Client: My target is the flagellar biosynthesis regulator FlhF from Phyllobacteriaceae, possibly one domain of it, and the site is a helical surface. My binder is an antibody Fv.

Target: MLNFAYLDALEDDQSSARDSERQIYQKALDLINEAECGEASIGARSEAIHFNIRMWSFFMEDLARPDNACAAEFKAGFISVGIFVLKRLQAMRNDPKLDFTAVKEINETILAGLGRENENLS

Starting design: VH: EVQLVESGGGVVQPGGSLRLSCAASGFTFSRSFMHWVRQAPGKGLEWVSVIYSGGFFIYYADSVKGRFSISRDDSKNSLYLQMNSLRTEDTALYYCAKSELSFSSRERVFYGGMDVWGQGTTVTVSS VL: QSVLTQPPSASGTPGQRVTISCSGSSSNIGSFAVNWYQQLPGTAPKLLIYSNNQRPSGVPDRFSGSKSGTSASLAISGLQSEDEADYYCAADDSNLRVVFGGGTKLTVL

Predicted starting complex, target first:
Amino acid sequence: MLNFAYLDALEDDQSSARDSERQIYQKALDLINEAECGEASIGARSEAIHFNIRMWSFFMEDLARPDNACAAEFKAGFISVGIFVLKRLQAMRNDPKLDFTAVKEINETILAGLGRENENLS
Amino acid sequence: EVQLVESGGGVVQPGGSLRLSCAASGFTFSRSFMHWVRQAPGKGLEWVSVIYSGGFFIYYADSVKGRFSISRDDSKNSLYLQMNSLRTEDTALYYCAKSELSFSSRERVFYGGMDVWGQGTTVTVSS
Amino acid sequence: QSVLTQPPSASGTPGQRVTISCSGSSSNIGSFAVNWYQQLPGTAPKLLIYSNNQRPSGVPDRFSGSKSGTSASLAISGLQSEDEADYYCAADDSNLRVVFGGGTKLTVL
Repeated sequence: MLNFAYLDALEDDQSSARDSERQIYQKALDLINEAECGEASIGARSEAIHFNIRMWSFFMEDLARPDNACAAEFKAGFISVGIFVLKRLQAMRNDPKLDFTAVKEINETILAGLGRENENLS
Repeated sequence: EVQLVESGGGVVQPGGSLRLSCAASGFTFSRSFMHWVRQAPGKGLEWVSVIYSGGFFIYYADSVKGRFSISRDDSKNSLYLQMNSLRTEDTALYYCAKSELSFSSRERVFYGGMDVWGQGTTVTVSS
Repeated sequence: QSVLTQPPSASGTPGQRVTISCSGSSSNIGSFAVNWYQQLPGTAPKLLIYSNNQRPSGVPDRFSGSKSGTSASLAISGLQSEDEADYYCAADDSNLRVVFGGGTKLTVL
């Protein structure tokens, strides 16, 4: 089960948990880049949209739990960004003129922050 | 108990300005999405604006964009609407409302209905 | 007029089932969840249905919602005199704004 295996990977240790988070965001970006390629397959856009919706929904549900220990200001900002991303992706399902630019920039920003956080911890 | 209380309504001339306030209590204001919705006398509901948690995402109805400015102060649990260049068609009862945030990984859809509303504050724009 | 189209009025007798339609487009109802609001005379709106078909705590199960394509419907079974109110559908649109229907005045005969 994807959620169970993902949660187990995140709980191994903090360095391993950060690597797993980076891998998920990288997968989300890889699917976007494949969908934007000039030779993209017919299903590539739909796959990128669905994966990014699942990823962001999972993180939002986890962050919204009452027992989540993250700082309140971080939660407010991350939830706001996540809602924007989810609404954008939902609009993209029915409007092929909407592109991934905003979602990609946000995912890239978060991925870069995960890299800097590891450097500071080390 | 969850409450929203609007204030700052009044009578102004066209071209004038007003600032509405909404005081919130009984919930985590900093995590909520806050809306202004108005209702002209005898008319239906018209959405005016939203400000997301954190304050970075803000959207306006076309009818008010460039004239109205929504803001929030999380330290005071307060929402504001600065209304400039007022027109007679801005005459309405102005409500503040908060979104209920709900995430459905099963349906893979974000949801946020306006689950708490204030009683409104009246704005009248007339000469 | 309104981006979402509702009949301006509806009526029924106590005990009847009444439906109120809400018609939109792919840029709103087709992409986003539909909410329904009840406004009793002289009061603020109240959330009646969210996420197409979910009831908040305190809303009787005789109120139900559904969505198909770019249309949504509110159904009220076992109609009661206190159901006399204005009803509004709402959804986000692709510009991340909120759009309301024009409202339906329900009269209980």

Consultant: Every structure and binding effect here is computed rather than measured. Numbering is sequential along each chain. I label binder residues heavy or light; all others belong to the target.

Client: Up, down, or flat: binding after heavy p.Ser105Ala / light p.Gly30Gln?

Consultant: Predicted about flat. Heavy 105 loses its backbone hydrogen bond to Glu61, and light 30 trades one to Asn94 for packing. The starting design remains the baseline.

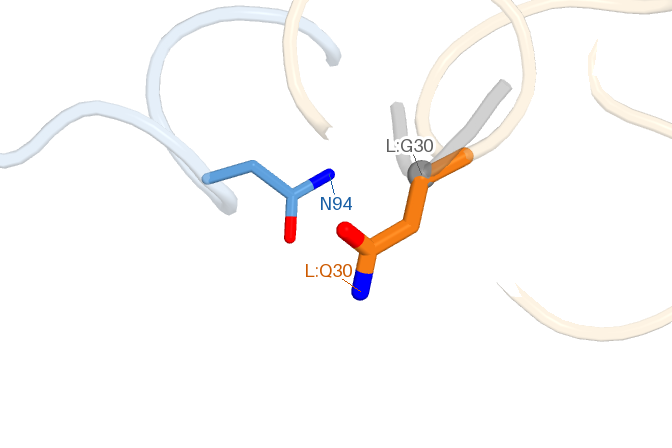
Light p.Gly30Gln near Asn94, with the old side chain gray, the new orange and target residues blue. In every panel, a dashed line is a polar contact in that particular model; the text goes by what most predictions agree on, which may be fewer bonds.

Client: Is binding impaired by heavy p.Arg31Glu/p.Tyr59Trp/p.Phe103Leu/p.Phe110His?

Consultant: Yes, severely, in the prediction, so the baseline stays. Heavy Phe103 and Phe110 had covered Met60, Ala64, Ile79, Ile83 and Lys87. Smaller or more polar replacements may suit that largely hydrophobic surface poorly, but no reliable pose emerges.

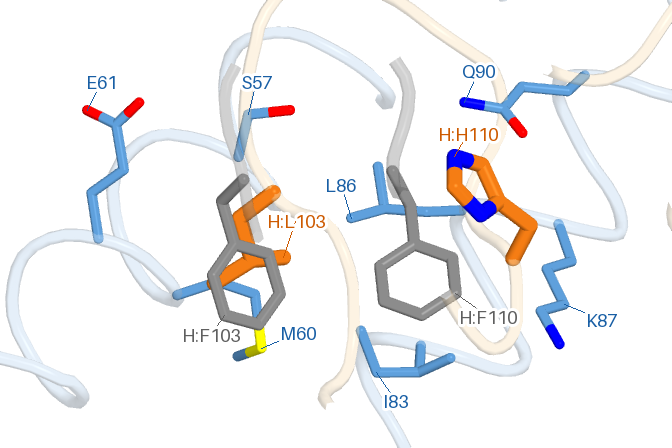
Heavy p.Phe103Leu/p.Phe110His overlaid on the earlier pose, near Met60, Ile83 and Lys87.

Client: Could you say whether heavy p.Gly54Val/p.Ser104Tyr/p.Ser105Asn/p.Phe110Leu is favourable?

Consultant: Predicted unfavourable, and not kept. Heavy 110 gives up the ring that lay against Ile83 and Lys87, while the other swaps add bulk. With the placement uncertain, the cause stays open.

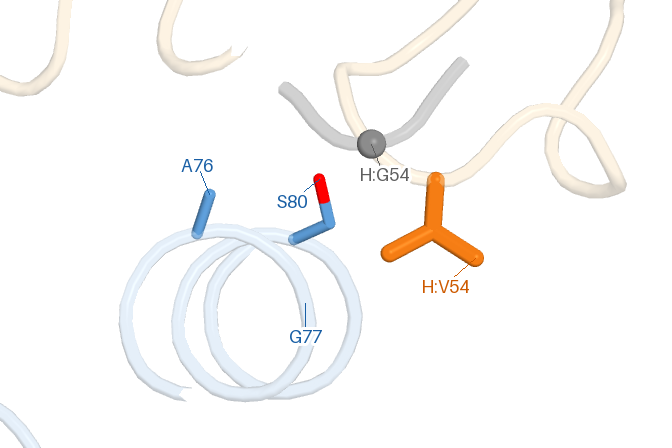
Heavy p.Gly54Val near Ala76, Gly77 and Ser80.

Client: Should heavy p.Arg31Ser/p.Leu101Tyr be avoided?

Consultant: No, it boosts predicted binding, and both swaps enter the baseline. Heavy Leu101 touched Ile79; tyrosine instead rests on Ile83, plausibly offering a broader packing face. Heavy 31 has no lasting contact either way, though its contribution isn't isolated.

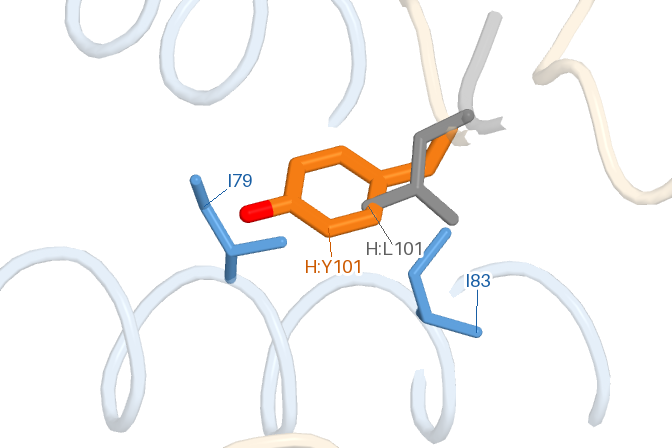
Heavy p.Leu101Tyr near Ile79 and Ile83.

Client: Would I regret ordering heavy p.Phe103Ile/p.Arg108Leu/p.Phe110Ile / light p.Leu96Asn?

Consultant: No, modelled binding improves, and all four carry forward. Heavy Arg108 sat near the likewise positive Arg54. Leucine probably relieves that repulsion, packing against Ile53 and Arg54 while its backbone bonds to Gln90. Both new isoleucines keep contact with Leu86, whereas light 96 loosens from Phe84 and Lys87.

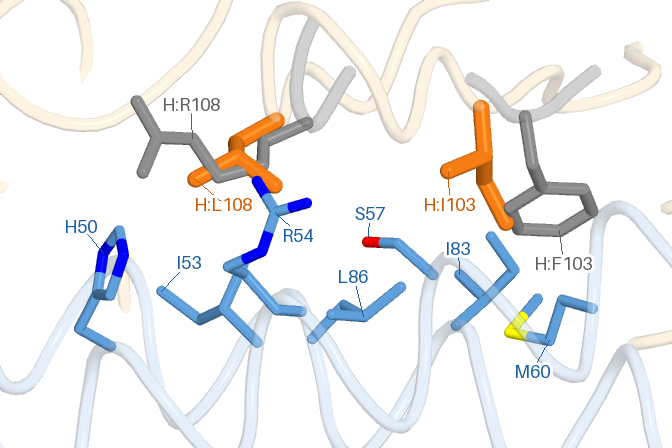
Heavy p.Phe103Ile/p.Arg108Leu near Ile53, Arg54, Met60 and Leu86.

Client: Up, down, or flat after heavy p.Tyr52Lys/p.Tyr101Phe?

Consultant: Predicted far down; the baseline holds. Both tyrosines hydrogen-bonded to Lys87. Phenylalanine lacks the hydroxyl and lysine brings a like charge, a plausible explanation, though there is no dependable pose.

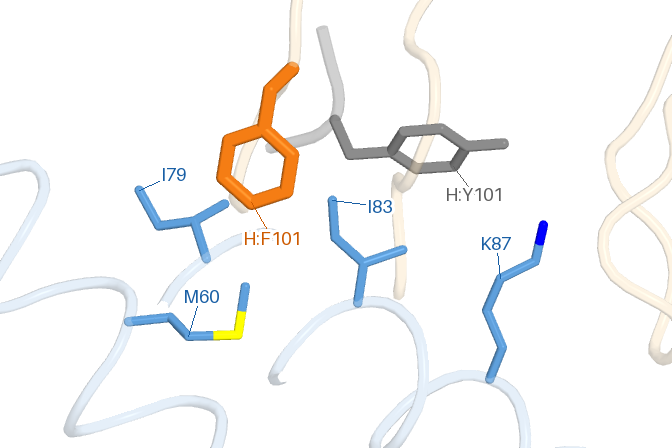
Heavy p.Tyr101Phe near Ile83 and Lys87.

Client: Is binding impaired by heavy p.Phe57Leu/p.Leu108Lys / light p.Ser94Arg?

Consultant: Yes, greatly, as modelled, so none is kept. Heavy 57 retains Phe84 but loses Ser80 and Val81. Heavy 108, positive again, leaves Ile53 and Arg54. New contacts from light Arg94 to Arg88 and Leu98 apparently cannot compensate.

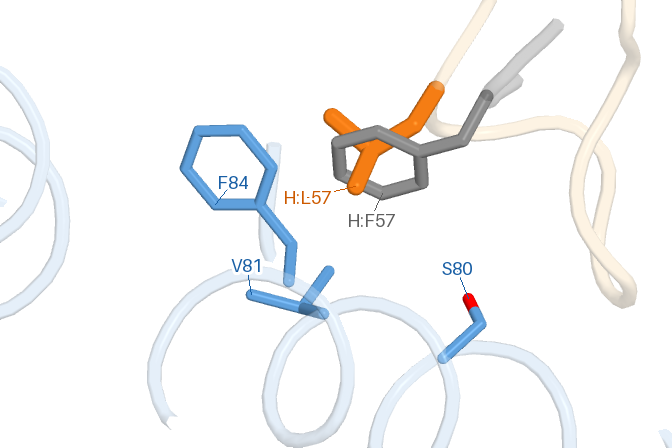
Heavy p.Phe57Leu near Ser80, Val81 and Phe84.

Client: Is heavy p.Phe57Leu/p.Tyr59Ala / light p.Ser31Gln a favourable change?

Consultant: No, it's predicted to be very unfavourable, and is dropped. It removes the heavy Phe57 ring from Ser80, Val81 and Phe84, and replaces light Ser31, a hydrogen-bond partner of Asn94. Either could matter; the new contacts are unresolved.

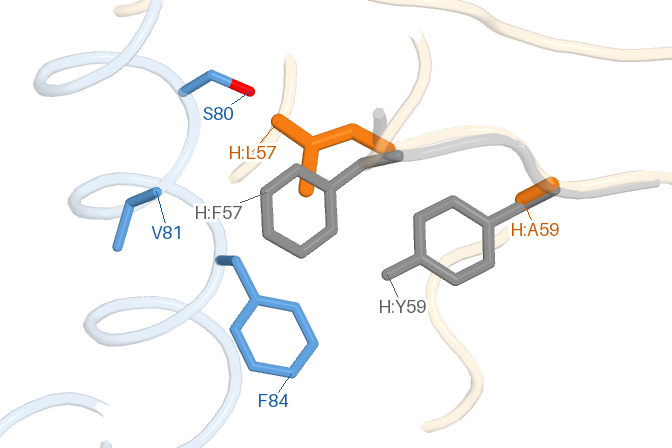
Heavy p.Phe57Leu/p.Tyr59Ala overlaid on the earlier pose, near Ser80, Val81 and Phe84.

Client: Should heavy p.Phe57Leu/p.Tyr101Leu/p.Ile103Phe/p.Leu108Arg be avoided?

Consultant: Yes, computed binding drops sharply. Heavy 57 again keeps only Phe84, heavy 101 loses Ile83 and Lys87, heavy 103 leaves Ile83 and Leu86, and heavy 108 merely grazes the surface. The damage looks distributed, and the baseline stands.

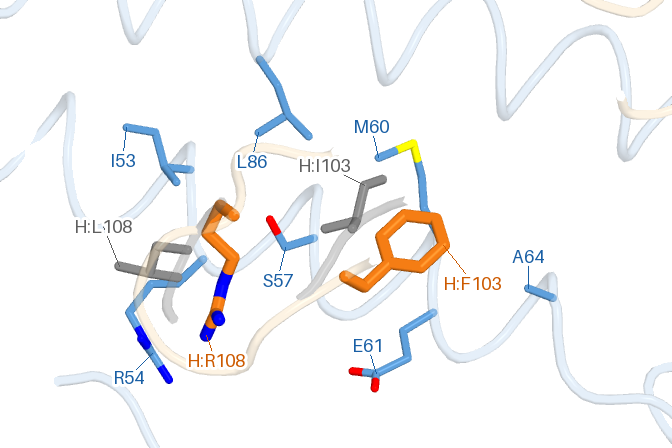
Heavy p.Ile103Phe/p.Leu108Arg near Ile53, Arg54, Met60 and Glu61.

Client: Is heavy p.Ser30Leu/p.Ser105Arg/p.Val109Ser something I'd regret ordering?

Consultant: No, predicted binding improves, making this the baseline. Heavy 30 goes from brushing Ala76 to packing against Ala72, Glu73 and Ala76. Heavy Arg105 replaces hydrogen bonds to Glu61 with a salt bridge and reaches Phe58. Longer reach and complementary charge may both help; heavy 109 stays out of steady contact.

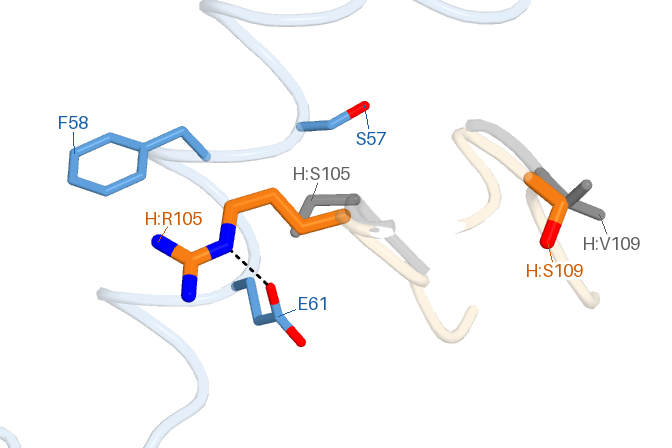
Heavy p.Ser105Arg/p.Val109Ser near Ser57, Phe58 and Glu61.

Client: Up, down, or flat after heavy p.Leu30Val/p.Ile103Asp / light p.Ser26Gly/p.Phe32Leu?

Consultant: Steeply down in the prediction, and discarded. Heavy Asp103 abandons Ser57, Met60 and Leu86, probably because charge suits that mostly nonpolar patch badly. Heavy Val30 only skims its helix, and light 32 trades Ala91 for Gln90. The pose shifts, and the Glu61 salt bridge disappears.

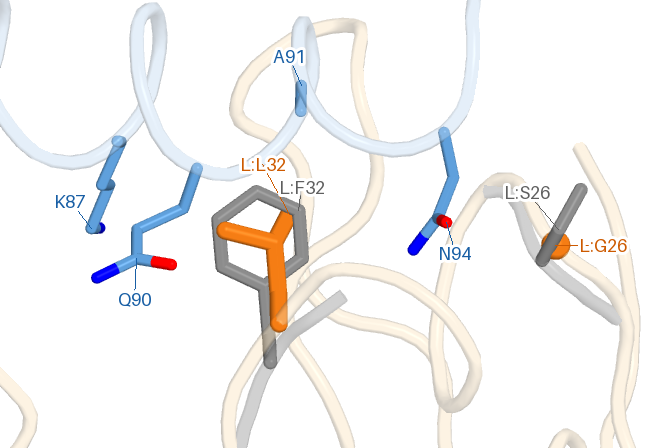
Light p.Phe32Leu/p.Ser26Gly near Lys87, Gln90, Ala91 and Asn94.

Client: Is binding impaired by heavy p.Leu30His/p.Tyr101Leu?

Consultant: Yes, a large loss is predicted, so the baseline stays. Heavy His30 keeps only Ala72. Heavy Leu101 still meets Ile83 but cannot hydrogen-bond to Lys87, suggesting that tyrosine supplies more than packing, although this trial doesn't separate the swaps.

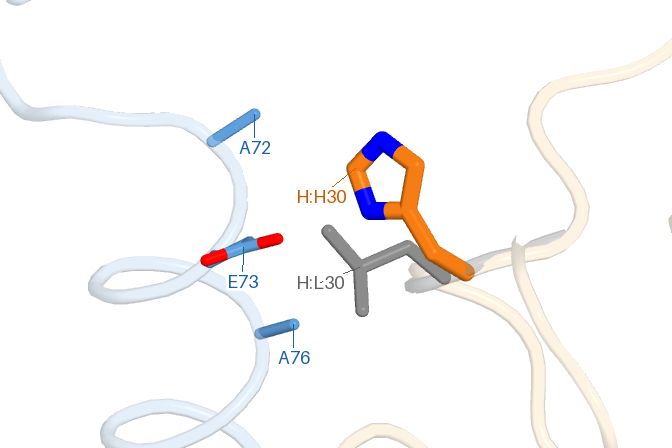
Heavy p.Leu30His near Ala72, Glu73 and Ala76.

Client: Could you say whether heavy p.Leu30Ser/p.Arg105Ser / light p.Ala33Gly/p.Asn96Leu is favourable?

Consultant: Unfavourable as computed, and not adopted. The serines give up the packing around Ala72 and the Glu61 salt bridge, though a hydrogen bond to Glu61 forms. Light Leu96 regains Phe84 and Lys87, seemingly too little in exchange.

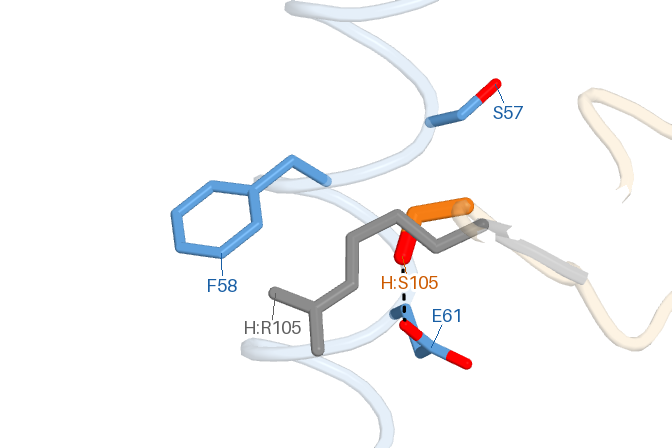
Heavy p.Arg105Ser near Ser57, Phe58 and Glu61.

Client: Should heavy p.Tyr52Met/p.Tyr101Met/p.Leu108Ala be avoided?

Consultant: Yes, expected binding falls far below the baseline. Both hydroxyls that bonded to Lys87 vanish, along with the leucine against Ile53 and Arg54. Those are likely causes, but the variant cannot be placed confidently.

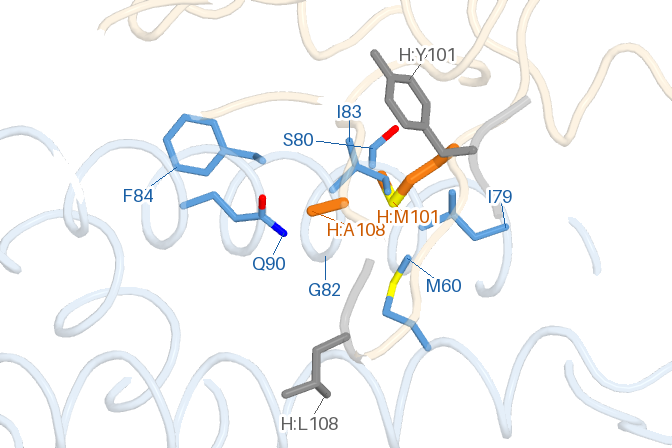
Heavy p.Leu108Ala/p.Tyr101Met overlaid on the earlier pose, near Ile79, Ile83 and Gln90.

Client: Would I regret ordering heavy p.Phe33Tyr/p.Tyr101Glu?

Consultant: Probably; predicted binding gets much worse, so neither carries forward. Heavy Phe33 lay on Ile79 and Ile83, and heavy Tyr101 on Ile83. A hydroxyl and a carboxylate may be costly to bury there, though no trustworthy pose shows it.

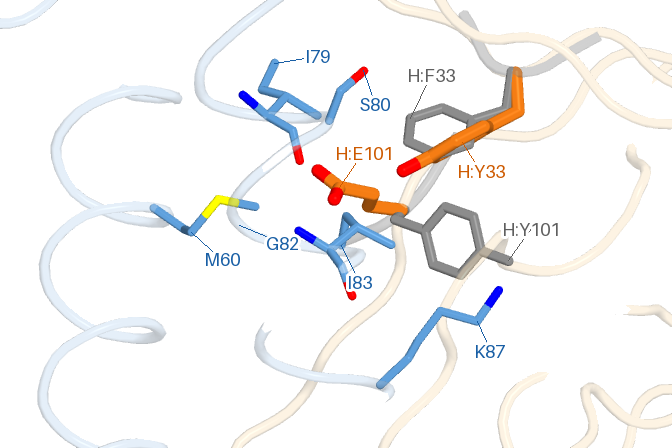
Heavy p.Tyr101Glu/p.Phe33Tyr overlaid on the earlier pose, near Ile79, Ile83 and Lys87.

Client: Up, down, or flat after heavy p.Ser53Thr/p.Ile103Asn?

Consultant: Predicted down; the baseline holds. Heavy Thr53 preserves serine's bonds to Ala76 and Ser80, so suspicion falls on heavy Asn103, which exchanges packing on Ser57, Met60 and Leu86 for a bond to the Ser57 backbone. Heavy Tyr101 also loses its Lys87 bond.

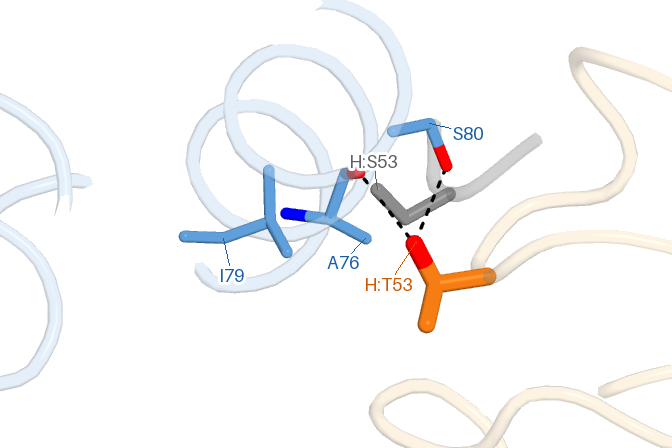
Heavy p.Ser53Thr near Ala76, Ile79 and Ser80.

Client: Is binding impaired by heavy p.Gly54Ser/p.Leu108Phe / light p.Asn96Asp?

Consultant: Yes, in the model, so these are dropped. Heavy Ser54 gains bonds to Ser80, and heavy Phe108 adds His50 and Gln90. However, heavy Phe56 leaves Gly77 and Ser80, and heavy Tyr101 loses its Lys87 bond. Losses elsewhere may outweigh local gains.

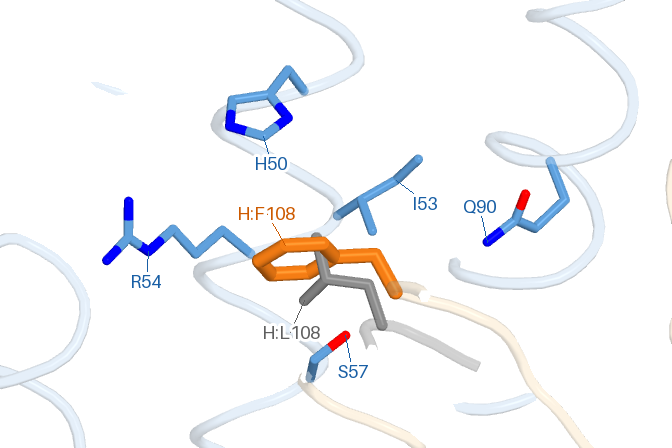
Heavy p.Leu108Phe near His50, Ile53, Arg54 and Gln90.

Client: Which design is best overall?

Consultant: The baseline established by heavy p.Ser30Leu/p.Ser105Arg/p.Val109Ser, which also carries heavy p.Arg31Ser/p.Leu101Tyr/p.Phe103Ile/p.Arg108Leu/p.Phe110Ile / light p.Leu96Asn. It is predicted to bind far better than the start, with moderate confidence in its interface.

Final design: VH: EVQLVESGGGVVQPGGSLRLSCAASGFTFLSSFMHWVRQAPGKGLEWVSVIYSGGFFIYYADSVKGRFSISRDDSKNSLYLQMNSLRTEDTALYYCAKSEYSISRRELSIYGGMDVWGQGTTVTVSS VL: QSVLTQPPSASGTPGQRVTISCSGSSSNIGSFAVNWYQQLPGTAPKLLIYSNNQRPSGVPDRFSGSKSGTSASLAISGLQSEDEADYYCAADDSNNRVVFGGGTKLTVL

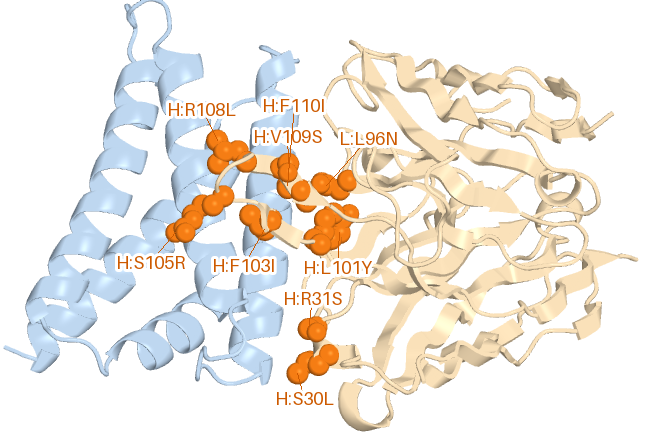
The final complex, with the target pale blue, the binder pale orange and changed side chains as orange spheres.

Client: What does this target want from a binder?

Consultant: The predictions favour aromatics along the helix from Ile79 to Lys87: phenylalanine at heavy 33 and 57 for packing, and tyrosine at heavy 52 and 101 for hydrogen bonds to Lys87. Light Phe32 and Asp92 also engage that lysine, while heavy Ser53 and light Ser31 bond to Ser80 and Asn94, respectively.

Around this core, they favour aliphatic side chains at heavy 30, 103, 108 and 110, and arginine at heavy 105 opposite Glu61. They disfavour polar residues at heavy 103, positive charge at heavy 108 near Arg54, leucine at heavy 57, and replacing either of those tyrosines. Because every trial combines swaps, each single-position preference remains an inference.